# A nanobody against a winged helix-turn-helix regulator

Our target was a winged helix-turn-helix transcriptional regulator from an Anaerolineae bacterium: MEDLSHSDAERQADIFSVLSNPKRILILRALAEGELSVGDVAQMVDISMQNASHHLRLMKDKGILIRHRKGQSIFYQIAAPEIVAGILEMDPDPAELKDE

Our starting binder was this nanobody: QVQLVESGGGLVQPGGSLRLSCAASGFTFRILGYGWYRQAPGKQRELVARFTNVGIITYADSVKGRFTISGDNAKNTVYLQMNSLKPEDTAVYYCNAIAAGGSGYGGSPDYWGQGTQVTVSS

Modelled complex:
């Protein structure tokens, strides 16, 4: 970790700030199989359009999601699939064994 | 062509059980979840149970603890286990599919089955 820059630590902290909210974890699960519109996310996570838009914008601003337009709809997709895959497969057990 | 086919309805005594099934086929777009609704004569259609593919499950207060929604997303099939049935549960039960980008978002789902009758009487 001695090669880790200060900006890398800030990016890691931003990722963990996204993980601190169960609704944003559900949004990641919803987007795991492809992009969705704001309305589709709101339906899948059972939240208001305004609440979904807020979370999606926050996650985009943190670099977790990217946003693009298809016709008249705004769609979101995962920008960092390697990090999200690890989160979605994570066992809540905090212990981890490693070879040394 | 998109189809939702309900089965498992029938006549049952109070306190009895029924298991409804809904088979979905013909979808060419992503399904976000499923629901069960019911409509008694002279009444508005009401939500009974709904789940979304991220694991959100919602029940009407009148069926909590008695009904269980479940599904097999790989088989596009949804179930409603109905226990401790009451005469008030008598209705036509409809399966509904929640589709990505469909025109019915916001509480008017685009895809409905034809319904299956459930009658609870002594």
């Amino acid at each position: 970790m001695e090669d880790l820059s200060h900006s890398d630590a800030e990016r890691q902290a931003d990722i963990f700030s996204v993980l601190s909210n169960p609704k944003r974890i559900l949004i990641l699960r919803a987007l795991a199989e492809g992009e969705l519109s704001v309305g589709d996310v709101a339906q899948m996570v059972d939240i208001s359009m305004q609440n979904a838009s807020h979370h999606l914008r926050l996650m985009k601003d943190k670099g977790i999601l990217i946003r693009h337009r298809k016709g008249q709809s705004i769609f979101y997709q995962i920008a960092a699939p390697e990090i999200v895959a690890g989160i979605l497969e994570m066992d809540p057990d905090p212990a981890e064994l490693k070879d040394e | 062509q998109v189809q939702l086919v309900e089965s498992g309805g029938g006549l049952v005594q109070p306190g009895g059980s029924l298991r409804l099934s809904c088979a979905a086929s013909g979808f060419t777009f992503r399904i976000l979840g499923y629901g069960w609704y019911r409509q008694a004569p002279g009444k508005q259609r009401e939500l009974v149970a709904r789940f979304t593919n991220v694991g959100i499950i919602t029940y009407a207060d009148s069926v909590k603890g008695r009904f269980t929604i479940s599904g097999d997303n790989a088989k596009n099939t949804v179930y409603l286990q109905m226990n401790s049935l009451k005469p008030e549960d008598t209705a036509v039960y409809y399966c509904n599919a929640i589709a990505a980008g469909g025109s019915g978002y916001g509480g008017s789902p685009d895809y409905w089955g034809q319904g299956t009758q459930v009658t609870v009487s002594s």

Every structure and outcome here was computed, and none was measured. Numbering runs sequentially along each chain, without an antibody scheme.

## The site

The binder's CDR2 began against the target's helices, with Val54 and Ile56 sharing Leu26, Thr52 holding Met44, and Arg50 pairing with Asp46. In CDR1, Arg30 reached the target's Ala30 and Leu36, while Leu32 lay on Asp40 and Met44. In CDR3, the backbone of Gly101 hydrogen-bonded to the target's Asp40.

Each mutant was built on the best design so far, which I'll call the baseline. Edits always refer to the binder.

## Around the target's Met44 and Asp40

We began with L32M, N53L, V54R and G101N, and predicted binding was greatly impaired. No reliable pose emerged. Val54 had nestled among the target's Leu26, Arg29, Ala30 and Met44, so a long, charged arginine may have fitted poorly, though any of the edits could have contributed.

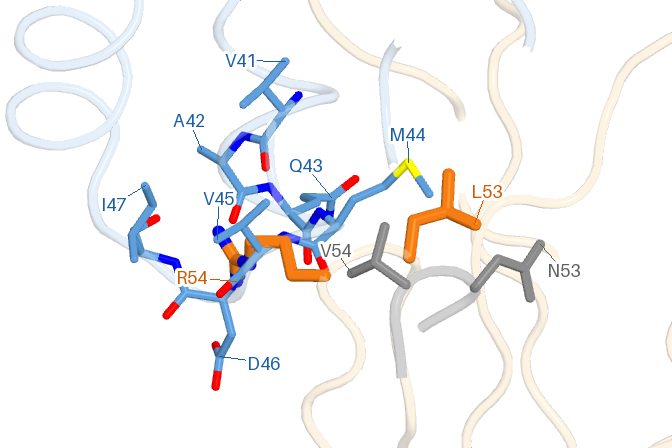
V54R and N53L, laid onto the earlier pose near target Met44 and Asp46, with old side chains gray, new ones orange and target residues blue. In every panel, a dashed line is a polar contact in that particular model; the discussion ignores those that don't recur across predictions.

With G33R and G101S in the sequence, predicted affinity was higher. Ser101 kept the backbone bond to the target's Asp40 and added a side-chain bond, as suits a hydroxyl beside a carboxylate. Arg33 brushed the target's Gln43 and Asp46, and binder Gly104 gained backbone bonds to Gln72 and Ser73. Both edits entered the baseline, sharing the credit.

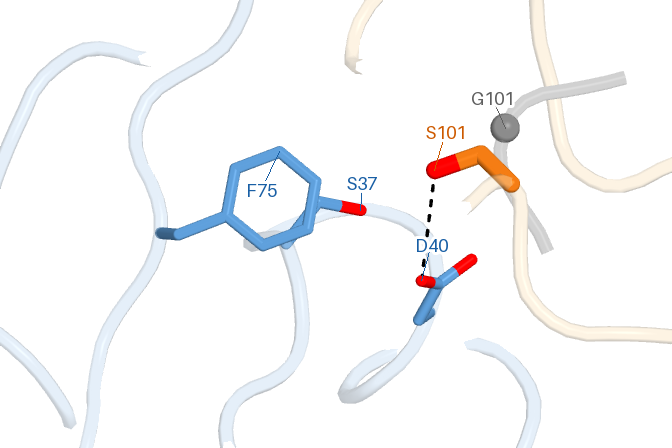
G101S with target Ser37, Asp40 and Phe75.

Next to that baseline, the T28S, I56V, G102Y and Y105S mutant was predicted to bind about equally well. Val56 lost the target's Leu26, Ser105 loosened from Gly71 and Gln72, and Ser101 lost its side-chain bond. But Tyr102 gained the target's Phe75 and Thr58 bonded to Asp46, perhaps compensating. The baseline stayed.

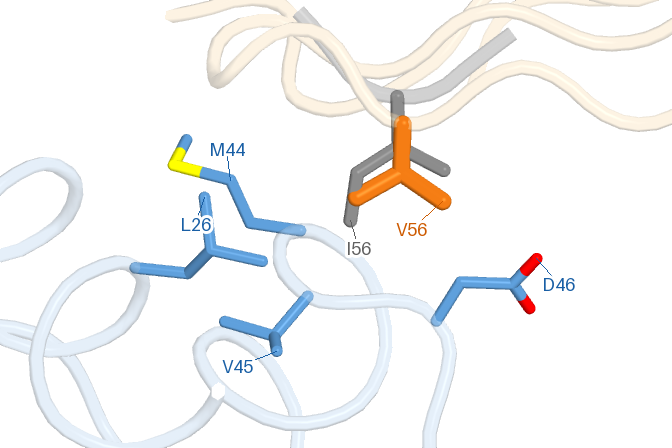
I56V with target Leu26, Val45 and Asp46.

Per the model, I56V with A99V probably left affinity about the same. Val56 retained only the target's Asp46, and Val99 made no lasting contact. Ser101's side-chain bond vanished again, suggesting that it was dispensable. Neither edit was kept.

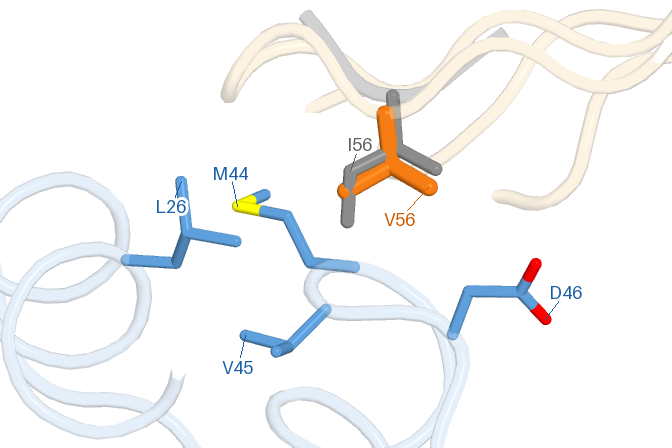
I56V beside target Leu26, Met44 and Asp46.

Predicted affinity following R30T, L32A, S101G and S108G turned out far lower. Thr30 lost arginine's hold on the target's Ala30 and Leu36. Ala32 no longer covered the target's Asp40, both glycines gave up side-chain bonds to it, and the pose shifted. Shortening these side chains together apparently removed too much support.

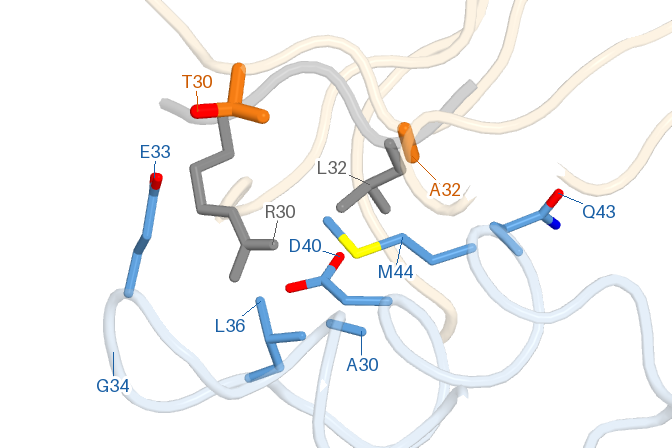
L32A and R30T with target Ala30, Leu36, Asp40 and Met44.

## CDR3 and the target's Lys70–Ser73 stretch

S101T with S103V was a probable impairment. Thr101 kept only the backbone bond to the target's Asp40, Val103 lost a light contact with Lys70 and Gly71, and Gly104's backbone pairing with Gln72 and Ser73 disappeared. Both new side chains branch near the backbone, which may have constrained the loop.

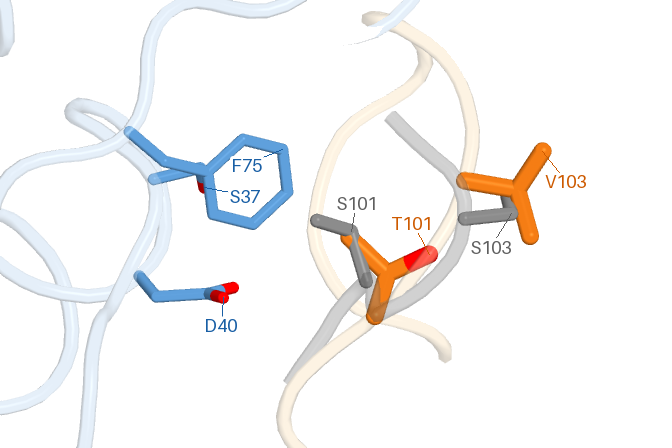
S101T and S103V, with target Ser37, Asp40 and Phe75.

Under A100P and G104F, modelled binding was impaired. Phe104 lost glycine's bonds to the target's Gln72 and Ser73, and neighboring Tyr105 left Gly71 and Gln72. Pro100 only grazed the target's Asp40. Glycine permits unusual backbone angles, which this loop may have needed.

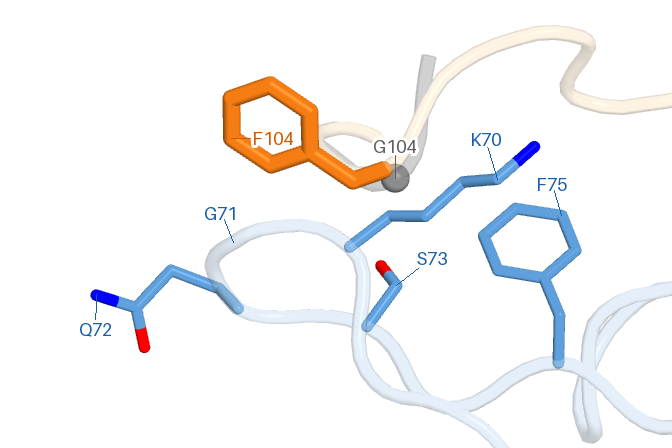
G104F with target Lys70, Gln72, Ser73 and Phe75.

Once L32A, T52Y, I98R and G104D were in, expected affinity was lower. In a shifted pose, Asp104 found the target's Ser37, Gly39 and Met49, while Arg98 still lay on Gln43. However, Ala32 left the target's Asp40, Tyr52 traded Met44 for Asp46, and Arg50's salt bridge broke. The new contacts apparently could not replace the old.

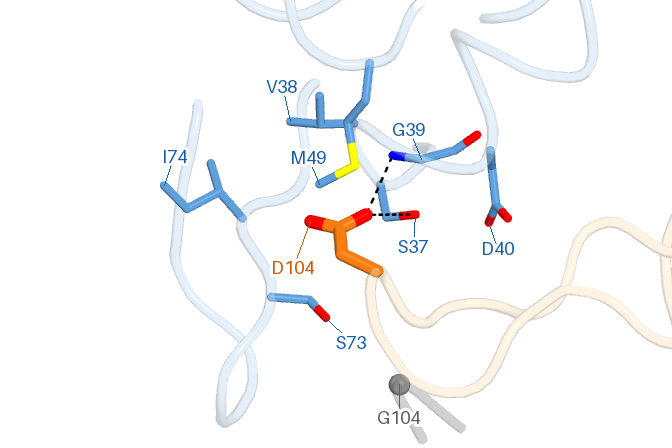
G104D with target Ser37, Gly39 and Met49, the old binder laid onto the new pose.

## The target's helices and Asp40

Against the baseline, R30A, G55R and S101E gave far worse predicted binding. Ala30 lost arginine's contacts, and Arg55 reached the target's Pro94. Glu101 bonded to the target's Ser37 and Ser73 but put a negative charge beside Asp40. That repulsion and the missing arginine were both plausible costs.

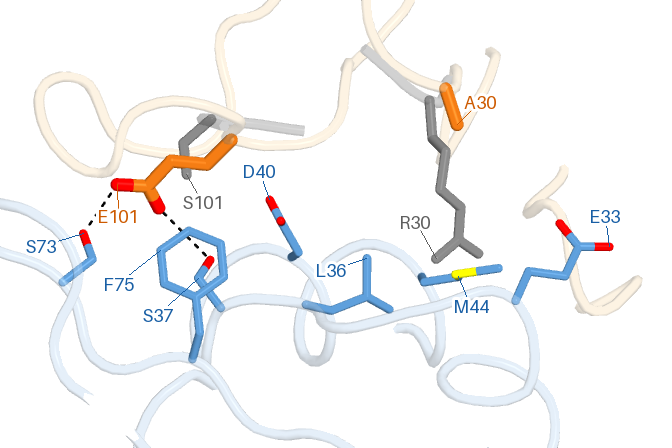
S101E and R30A with target Leu36, Ser37, Asp40 and Ser73.

The model suggested that L32I, T52D and S101L sharply lowered affinity, and it could not place the binder with confidence. Leu32 and Thr52 had both rested on the target's Met44, where a charged aspartate seemed ill suited. Leu101 also lacked a hydroxyl for the target's Asp40.

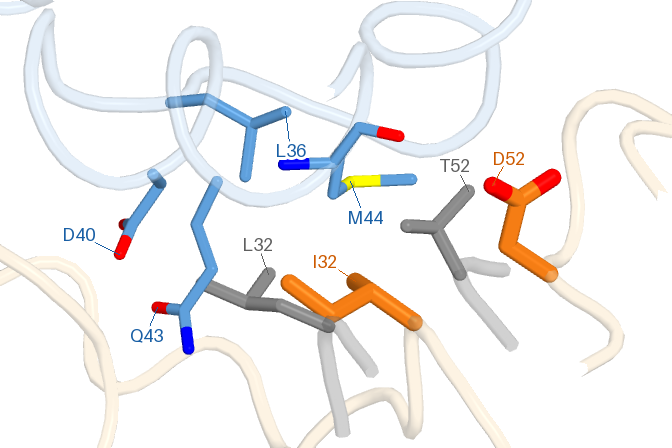
L32I and T52D with target Asp40, Gln43 and Met44.

Following R30S, N53D, A100L and G104H, computed affinity came out far lower, with no dependable pose. The edits replaced binder residues that had bonded to the target's Ala30, Gln72 and Ser73, and introduced a charge where Asn53 had met Met44. Their separate effects could not be read.

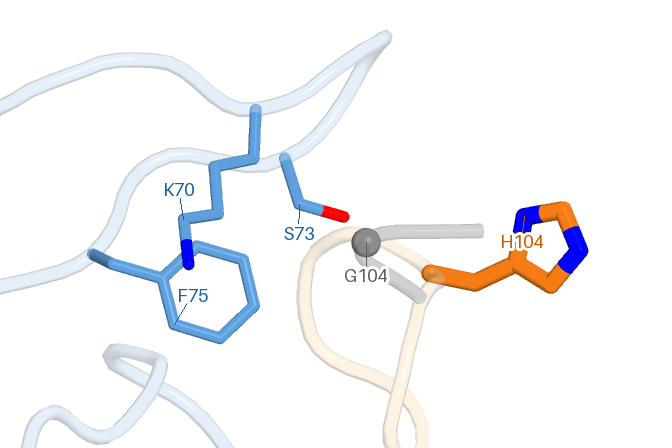
G104H with target Lys70, Ser73 and Phe75.

R30S, L32I, T52H and V54I amounted to a probable large impairment, and the docking was uncertain. Three of the replaced residues had touched the target's Met44. Shape may have mattered there as much as hydrophobicity, although losing Arg30 could also explain the result.

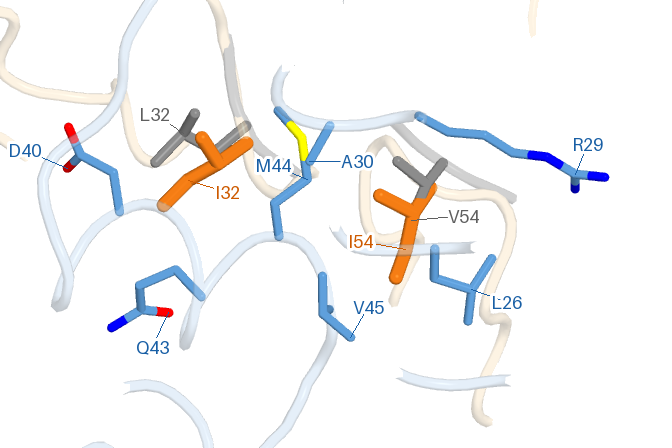
V54I and L32I, laid onto the earlier pose beside target Leu26, Asp40 and Met44.

## CDR3 from the target's Leu36 to Ser73

Under N53A, A100K and S103T, predicted binding was improved. Lys100 lay against the target's Leu36, plausibly using its hydrocarbon stem, as Arg30 moved over to Met44. Thr103 met the target's Lys70 and took over backbone pairing with Gln72 from Gly104, so branching was tolerable at this position. Ala53 barely reached the target's Met44. This mutant became the baseline.

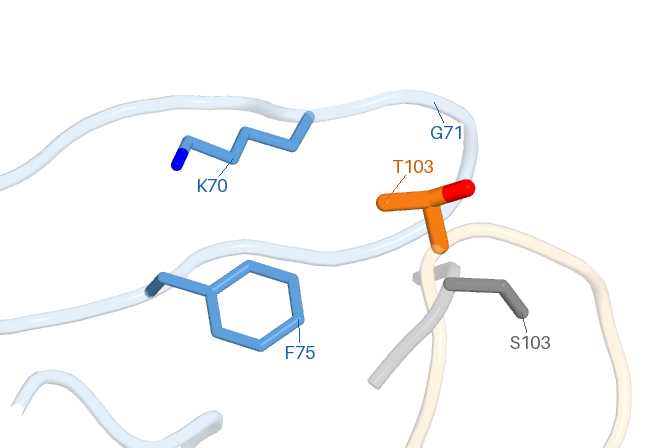
S103T with target Lys70, Gly71 and Phe75.

With F29G, T103S, Y105G and S108P, expected affinity was higher. The restored Ser103 kept threonine's contacts, and both it and Gly105 made backbone bonds to the target's Ser73, though Tyr105's grip on Gln72 was gone. Pro108 exchanged bonds to the target's Asp40 for packing on Gly39 and Gln43. Position 29 stayed clear of the target, while Arg30 gained Glu33. The loop may have settled more snugly, and all four edits were carried forward.

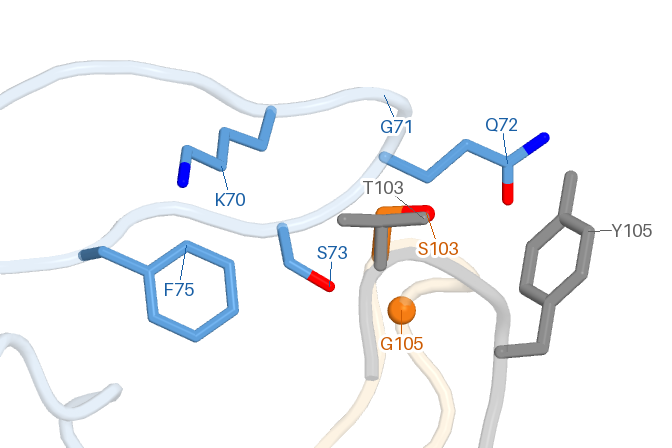
T103S and Y105G with target Lys70, Gln72 and Ser73.

Beside this baseline, the R30H, S101R, S103G and G105D mutant was predicted to bind far worse. His30 lost arginine's contacts, including a salt bridge to the target's Glu33. Arg101 hardly met the target's Asp40 despite its opposite charge, perhaps for lack of room. Gly103 and Asp105 both let go of the target's Ser73.

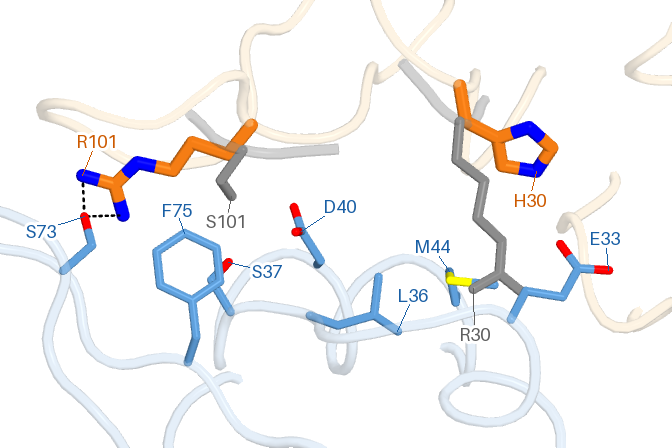
R30H and S101R with target Glu33, Ser37 and Asp40.

Per the model, R33K, I98V, K100S and G107P probably lowered affinity. Lys33 and Val98 both held the target's Gln43, and Lys33 added a salt bridge to Asp46. But Ser100 traded packing on the target's Glu35 and Leu36 for a bond to Asp40, and Gly102 lost Ser73. Pro107 made no steady contact but may have bent the loop unfavorably.

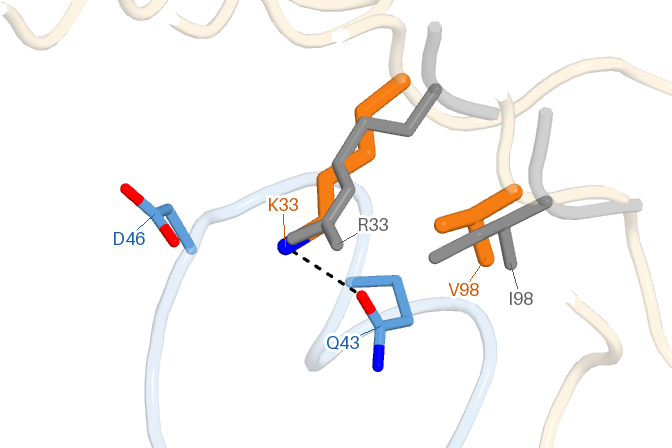
R33K and I98V with target Gln43 and Asp46.

## CDR2 and the target's Leu26

Modelled affinity after V54R, I56F and G104I turned out far lower. Arg54 formed salt bridges with the target's Glu33 and Asp91 but abandoned Leu26, Arg29 and Ala30. Phe56 kept only the target's Leu26, and Ile104 skimmed Gln72 and Ser73 as glycine had. Charge pairing apparently could not make up for lost packing.

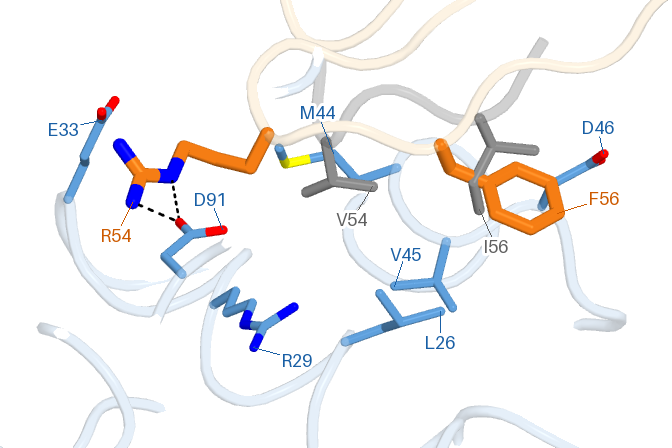
V54R and I56F with target Leu26, Glu33, Met44 and Asp91.

R33Y, I56L and S101L were a probable large impairment, yielding no trustworthy pose. Arg33 had bonded to the target's Gln43, Ser101 to Ser37 and Asp40, and Ile56 had covered Leu26, Val45 and Asp46. Leucine may have been too bulky and oily for position 101, but no edit was tested alone.

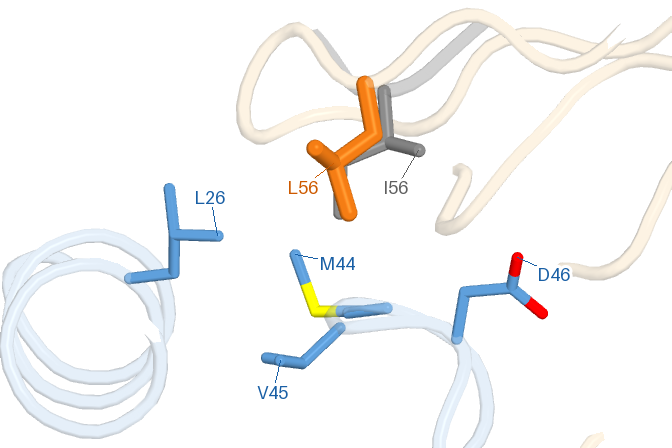
I56L with target Leu26, Val45 and Asp46.

## What this target wants

The best design combined F29G, G33R, N53A, A100K, G101S, Y105G and S108P, and was predicted to bind far better than the start, with a confidently modelled interface: QVQLVESGGGLVQPGGSLRLSCAASGFTGRILRYGWYRQAPGKQRELVARFTAVGIITYADSVKGRFTISGDNAKNTVYLQMNSLKPEDTAVYYCNAIAKSGSGGGGPPDYWGQGTQVTVSS

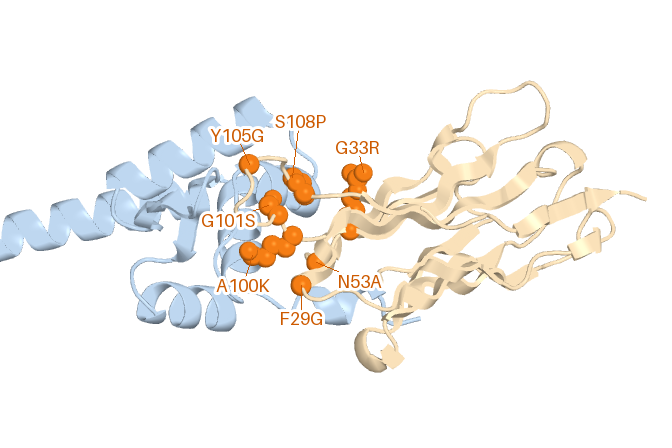
The final complex, with the target pale blue, the binder pale orange and side chains that differ from the start as orange spheres.

Because edits came in groups, these preferences are inferences. Over the target's Leu26 and Met44, the predictions favor close-fitting, uncharged binder residues: Leu32, Thr52, Val54 and Ile56, with valine tolerated at 56. Around them, they favor long, basic side chains: Arg30 for the target's Ala30 and Glu33, Arg33 for Gln43, Arg50 for Asp46, and Lys100 along Glu35 and Leu36.

In CDR3, they favor a small serine at 101 beside the target's Ser37 and Asp40, and Ile98 and Pro108 against Gln43. Positions 102 to 105 did best with glycines and serine, letting the backbone bond to the target's Gln72 and Ser73.

The predictions argue against replacing Arg30 or Gly104, putting bulk or charge at 101, and giving up packing around the target's helices for new polar contacts.